# Single substitutions in a nanobody against a DUF4325 domain-containing protein

The binder covers a largely helical surface of a DUF4325 domain-containing protein from Pseudomonadota, where hydrophobic side chains lie among charged ones beside an acidic loop. The binder is a 112-residue nanobody, numbered sequentially along its chain rather than by an antibody scheme. Binding has not been measured; every structure and outcome here is a computed prediction.

Target sequence: MKPMMKTCNISIARDFSTVPAGRYATDGDVSGEVFRECLLRPVLLKGLQVTIDLDDTEGYGSSFLEEAFGGLVREGFTANQLKTMITFISHEDPSLIEEILTYIDDAQRNQH

Starting binder: EVQLVESGGGLVQAGGSLRLSCVASGITVRGDLLAWYRQPPGNERDWVATIFRSRIFYADSVKGRFTVSRDNAKNTLYLQMNSLEPEDTATYYCWDYFSKIWGQGTLVTVSS

The predicted pose of the binder on its target:
């Protein structure tokens, strides 16, 4: 049995795809919507702290990142919840972290 | 109308096995994003596993013990549960992401 306050580590490259691409599930099975719904949101709904490692992929399109993370806000998380629950690792391209946080903030702003 | 009907629950001794079924209508299990959740007595629903096309994802607590599969001809999703522990006691639900429909659940009780 896992501890109730367990930290979850997700490597997109190892646990999802080295070539994440597309926005919606209808775009393909390595899209932002699929990542969000199959791996990310289930862990967050359980209240786990999540570390997301962005390294070792072939890169990220804006549609993927916006749907995966901005989409969490549209699904009912607040930007503050996400910033509290999620830690990012992106040694190869630290600017991805700023990009993702921008998508989260923009999605929150559009909820008003 | 989308309907999901779970079956296969029951009482089993620790270390035992059960296979749950989720029969779908109004959708096809082949192309949909489907998940198993469970609700232990007195607790919130807890994610177990998700399947989309060829991608299958498991919660850490069930990896190696539970297996998801489907039979497209019978339009049925399966959860094979092995090495059951008392902590696996819960009502198990099938869930469809696109329609947002839950099944009615099937109770699994694992006795020590």
């Amino acid at each position: 049995m896992k501890p109730m306050m367990k930290t979850c580590n997700i490597s997109i490259a190892r646990d999802f795809s080295t070539v994440p691409a597309g926005r919606y599930a209808t775009d393909g099975d390595v899209s932002g919507e699929v990542f969000r719904e199959c791996l990310l949101r289930p862990v967050l709904l359980k209240g786990l702290q999540v570390t997301i490692d962005l390294d070792d992929t072939e890169g990220y399109g804006s549609s993927f990142l916006e749907e995966a993370f901005g989409g969490l806000v549209r699904e009912g998380f607040t930007a503050n919840q996400l910033k509290t629950m999620i830690t990012f690792i992106s040694h190869e391209d630290p600017s991805l972290i700023e990009e993702i946080l921008t998508y989260i903030d923009d999605a929150q702003r559009n909820q008003h | 109308e989308v309907q999901l009907v779970e079956s296969g629950g029951g009482l089993v001794q620790a270390g035992g096995s059960l296979r749950l079924s989720c029969v779908a209508s109004g959708i096809t299990v082949r192309g949909d994003l489907l998940a198993w959740y469970r609700q232990p007595p007195g607790n919130e629903r807890d994610w177990v596993a998700t399947i989309f096309r060829s991608r299958i994802f498991y919660a850490d607590s069930v990896k190696g013990r539970f297996t998801v599969s489907r039979d497209n001809a019978k339009n049925t999703l399966y959860l094979q549960m092995n090495s059951l522990e008392p902590e696996d006691t819960a009502t198990y639900y099938c869930w469809d992401y696109f329609s947002k429909i839950w099944g009615q659940g099937t109770l699994v009780t694992v006795s020590s």

The covered surface includes the target's helical stretch from E33 to K46, F16 and A25 in other helices, and the loop around D29. Each step makes one substitution in the working design, the best binder up to that point, and is judged against it.

1. R55T replaces a CDR2 arginine that hydrogen-bonds to the backbone of target F16 and D29 and packs against D29. With R55T installed, the binder is predicted to be far inferior. No reliable binding position emerges, probably because threonine is too short to bridge the two backbone sites. R55 stays.

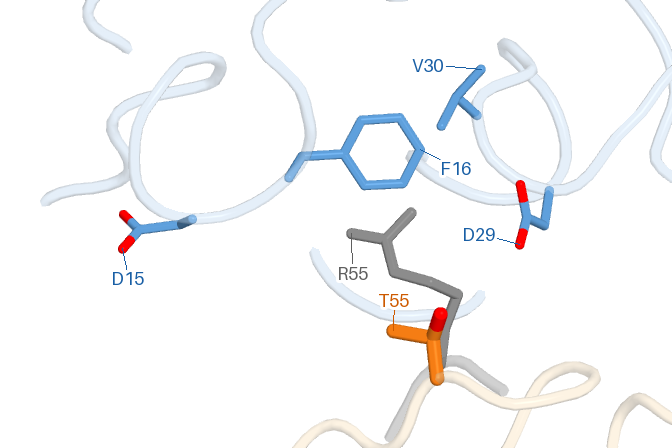
R55T, overlaid on the earlier design's pose near target D15, F16, D29 and V30, with the old side chain gray, the new one orange and target residues blue. Here and below, any dashes link polar atoms that lie close in one sampled model; the description keeps to bonds found in a majority of the models.

2. R53K changes a CDR2 arginine that only grazes target A25, G28 and D29. The substitution is likely an improvement. Lysine keeps the positive charge near the acidic loop and still just brushes A25 and D29, so the contacts do not explain the gain. R53K enters the working design.

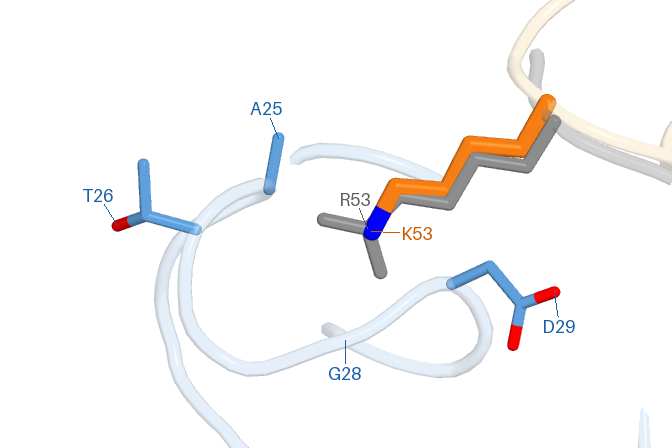
R53K beside target A25, T26, G28 and D29.

3. Y97N replaces a CDR3 tyrosine that hydrogen-bonds to target E33 and R36 and packs against E33 and E37. The resulting complex is likely looser than with the working design. Asparagine still touches E37 and finds a hydrogen bond to target R41, but this apparently does not make up for losing E33 and R36. Y97 is retained.

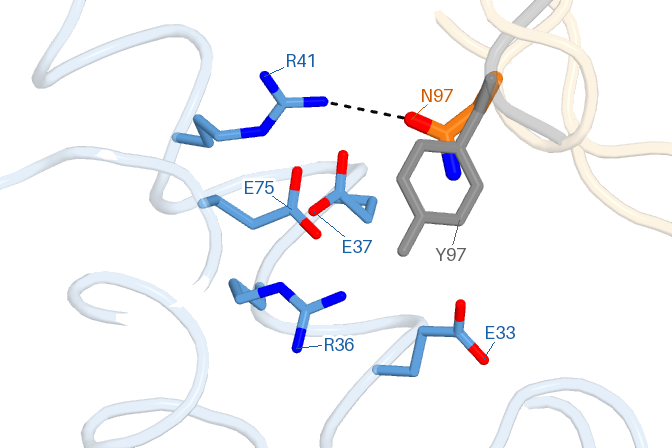
Y97N among target E33, R36, E37, R41 and E75.

4. L33I alters a CDR1 leucine that rests on target C38. In the model, it makes binding much stronger. Isoleucine rests on the same cysteine, so no new partner accounts for the effect. Branching closer to the backbone may improve the fit or steady the binder locally. The working design now carries L33I/R53K.

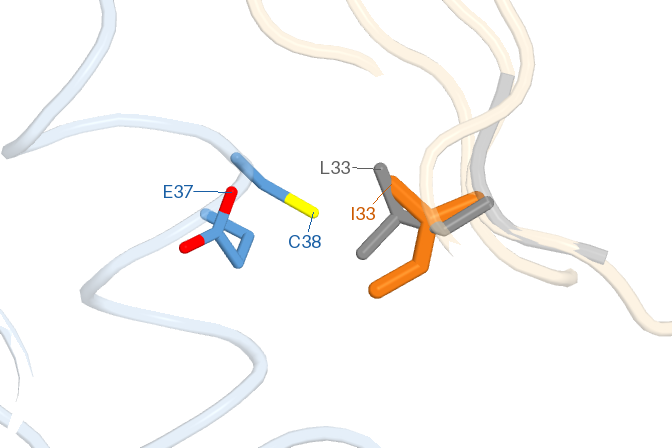
L33I next to target E37 and C38.

5. Y97N is now made alongside I33, where the tyrosine hydrogen-bonds to target E33 and R36 and packs against E37. Compared with the working design, it is predicted to reduce affinity sharply. Asparagine keeps only the E37 contact, with no bond to R41 this time. Binder I33 also moves from target C38 to E37, and binder W47 loses target K46, which suggests that the tyrosine helps seat the wider interface. Y97N is not kept.

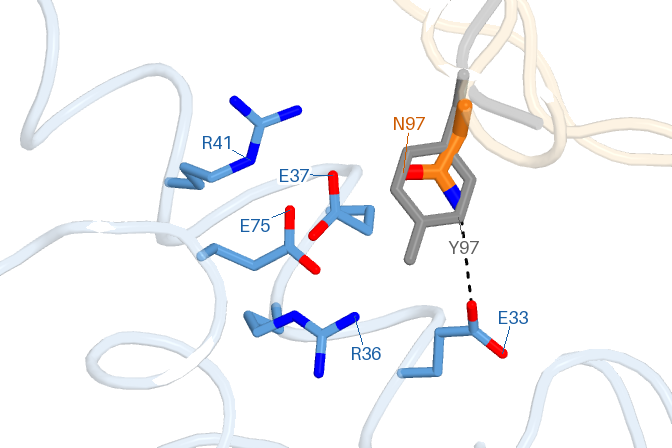
Y97N in the I33 background, with target E33, R36, E37, R41 and E75.

6. Y97L puts an aliphatic side chain in place of the same tyrosine, the partner of target E33, R36 and E37. With leucine installed, the binder is expected to prove far inferior, and the model cannot place it with confidence. A side chain unable to hydrogen-bond is presumably a poor match for this charged patch. The working design is unchanged.

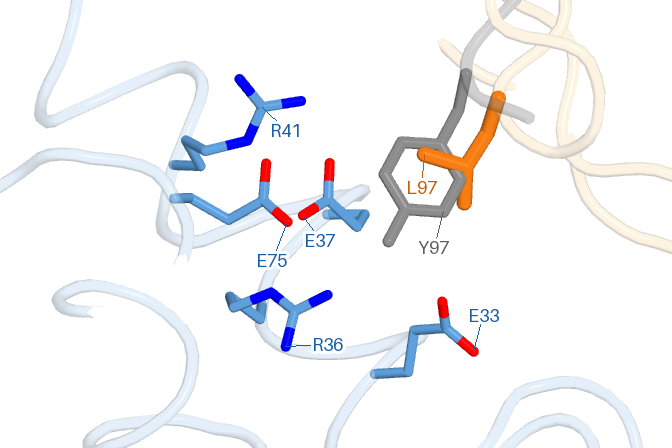
Y97L near target E33, R36, E37, R41 and E75.

7. F57N replaces a CDR2 phenylalanine lying against target F16, C38 and L39. It is likely a wash. Asparagine keeps C38 and L39 but loses F16. Meanwhile binder R55 trades its packing on target D29 for C38, and binder I33 shifts from C38 to E37. The ring thus seems dispensable, perhaps because its neighbours adjust. With no clear gain, F57 stays.

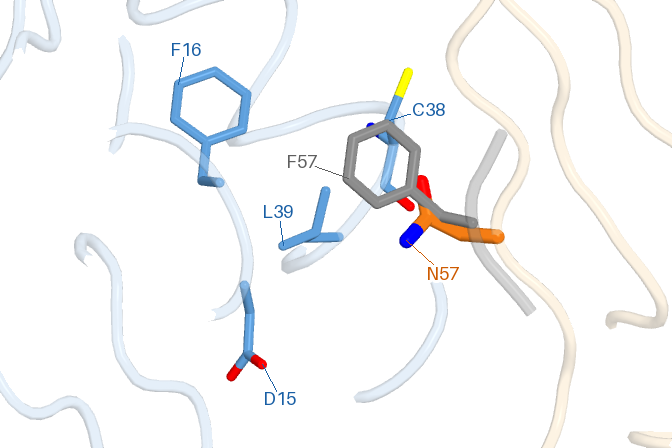
F57N with target D15, F16, C38 and L39.

8. R55G removes the side chain that packs against target F16 and D29 and hydrogen-bonds to their backbone. The complex is likely much looser than with the working design, and no dependable pose is found. Glycine offers nothing to span those sites and may also make CDR2 more flexible. It is discarded.

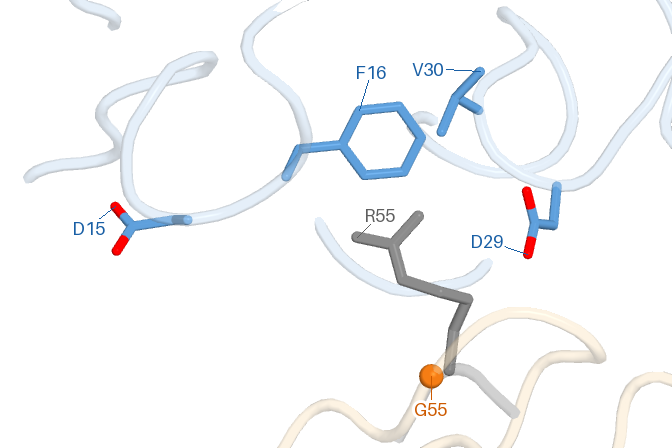
R55G, overlaid on the earlier design's pose, with target D15, F16, D29 and V30.

9. T50W enlarges a CDR2 threonine that sits against target C38. It is predicted to make binding much weaker. The binder no longer settles into a well-defined position, plausibly because the indole ring is too large for the space against the helix. T50 is retained.

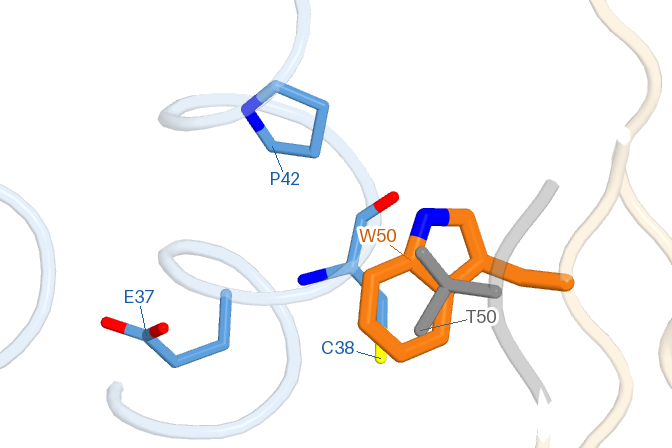
T50W facing target E37, C38 and P42.

10. Y97H exchanges the tyrosine that bonds to target E33 and R36 and packs on E37 for a smaller polar ring. Relative to the working design, it is predicted to reduce affinity greatly. Histidine hydrogen-bonds to E33 and E37 and still packs on E37, but misses R36. As in step 5, binder I33 slips from target C38 to E37 and binder W47 loses target K46. Polarity and a ring are apparently not enough without tyrosine's reach to both E33 and R36. Y97 stays.

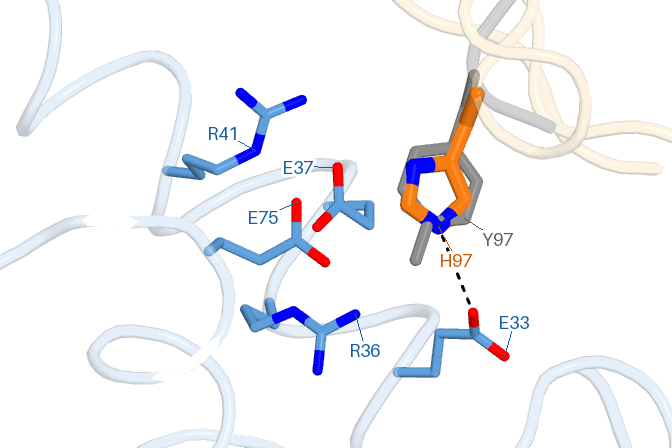
Y97H among target E33, R36, E37, R41 and E75.

11. S54N changes a CDR2 serine in marginal contact with target D29. With S54N installed, the binder is expected to be about equivalent. Asparagine makes no persistent contact with the target, consistent with a peripheral position that contributes little. The substitution is not carried forward.

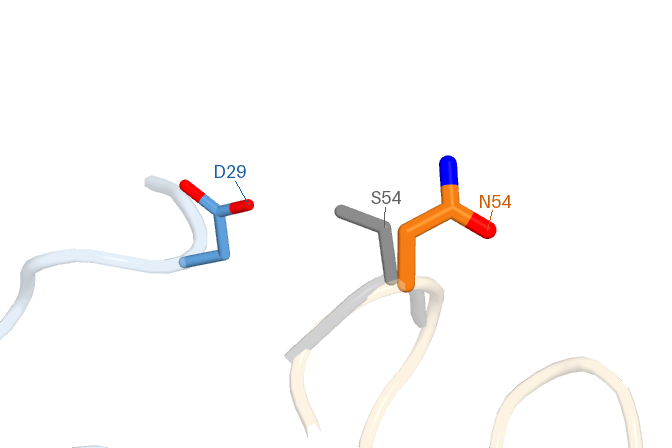
S54N near target D29.

12. F52L replaces a CDR2 phenylalanine packed against target A25, D29 and V34. It is likely a major setback, and the model gives no trustworthy arrangement of the complex. Leucine is also hydrophobic, so the loss suggests that this site needs the breadth and flatness of a ring. F52 is retained.

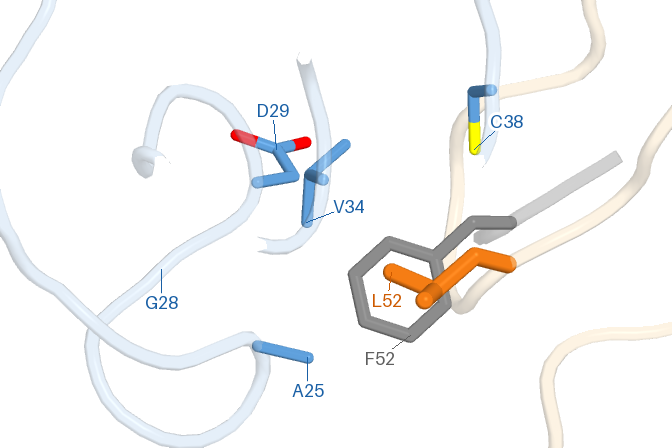
F52L with target A25, G28, D29, V34 and C38.

13. R55F puts an aromatic ring in place of the arginine that engages target F16 and D29. The complex is likely far looser than with the working design. Phenylalanine packs on target D29 and V30, while binder K53 gains packing and a salt bridge with D29. Neither appears to compensate for the backbone hydrogen bonds, which a phenyl ring cannot form. The working design keeps R55.

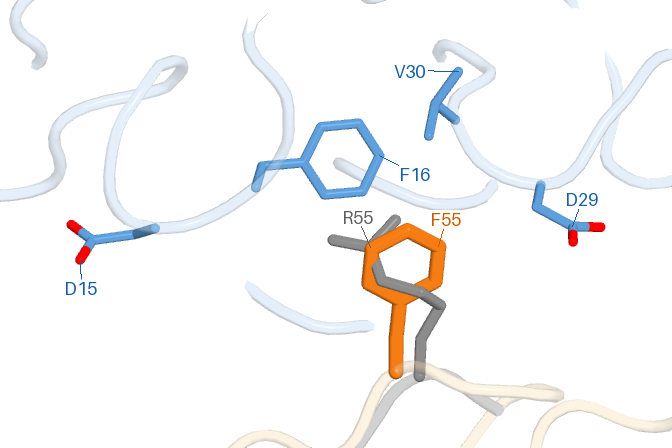
R55F beside target D15, F16, D29 and V30.

14. A59F enlarges a CDR2 alanine that scarcely reaches target K46. It makes predicted binding stronger. Phenylalanine packs against target K46 and L48, and binder W47 gains a contact with target V43. The ring probably fills free space at this edge of the interface, covering the leucine and the aliphatic part of the lysine. A59F joins L33I/R53K in the working design.

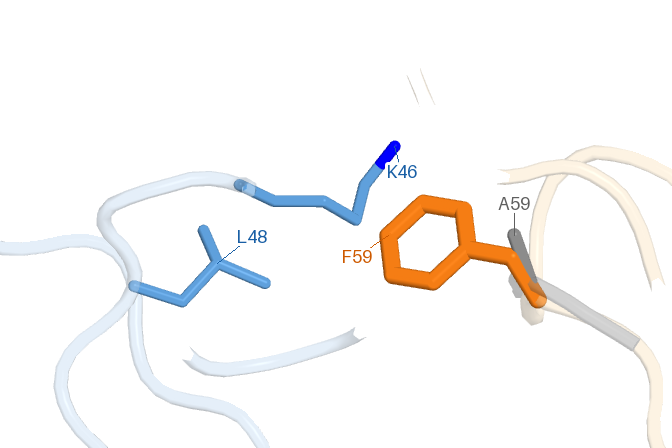
A59F with target K46 and L48.

15. F57P introduces proline for the phenylalanine that contacts target F16, C38 and L39. Compared with the working design, it is predicted to reduce affinity severely, and the binder's placement becomes uncertain. Since asparagine is tolerated here in step 7, the likelier cause is proline's constraint on the binder's backbone rather than loss of the ring. F57 stays.

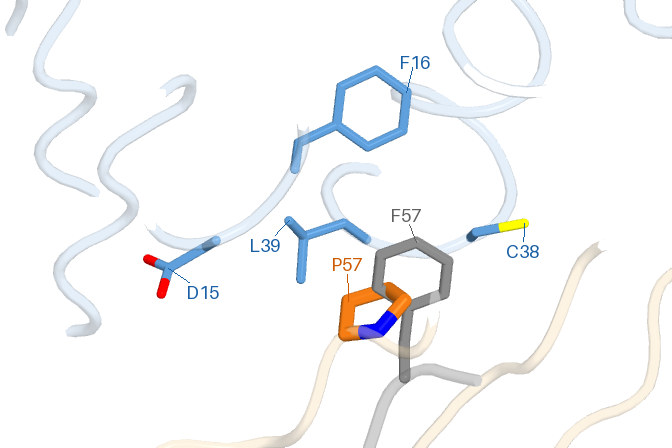
F57P near target D15, F16, C38 and L39.

16. R55I places a branched hydrophobic residue where arginine packs on target F16 and D29 and bonds to their backbone. With R55I installed, the binder is predicted to be far inferior. Isoleucine touches only D29, and binder K53 again forms a salt bridge to that residue. Like threonine, glycine and phenylalanine, it presumably cannot stand in for a long hydrogen-bond donor. It is not adopted.

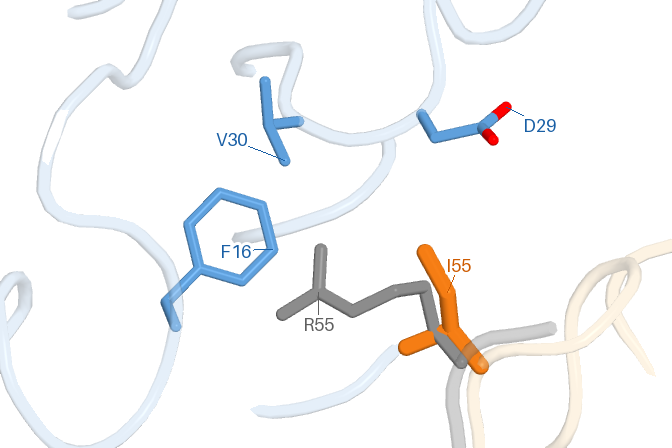
R55I beside target F16, D29 and V30.

The best design overall is L33I/R53K/A59F. It is predicted to bind far better than the starting nanobody, and its interface is modelled with confidence.

Final binder: EVQLVESGGGLVQAGGSLRLSCVASGITVRGDILAWYRQPPGNERDWVATIFKSRIFYFDSVKGRFTVSRDNAKNTLYLQMNSLEPEDTATYYCWDYFSKIWGQGTLVTVSS

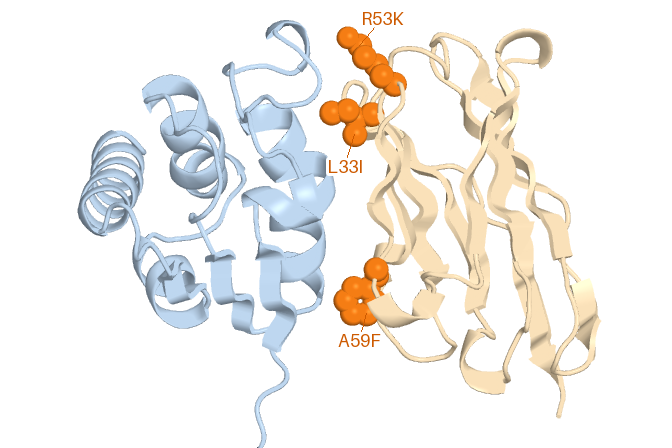
The whole final complex, with the target pale blue, the binder pale orange and the side chains that differ from the start as orange spheres.

Against this target, the predictions favor three anchors on the binder. Arginine at 55 hydrogen-bonds to the backbone of target F16 and D29, tyrosine at 97 reaches target E33 and R36, and phenylalanine at 52 covers target A25, D29 and V34. Every replacement tried at these positions lowers predicted affinity, even when new contacts appear.

Over target C38, the predictions favor compact, branched side chains, with isoleucine at binder position 33 and threonine at 50. Toward target K46 and L48 there is room for phenylalanine at 59. Nearby, framework W47 packs on target P42, V43 and K46, and framework D46 forms a salt bridge with K46, although neither is varied here. Binder position 53 modestly touches the target yet prefers lysine to arginine for no evident reason, and positions 54 and 57 each accept asparagine. The changes to avoid are tryptophan at 50, proline at 57, and any that give up the hydrogen bonds at 55 and 97 or the ring at 52.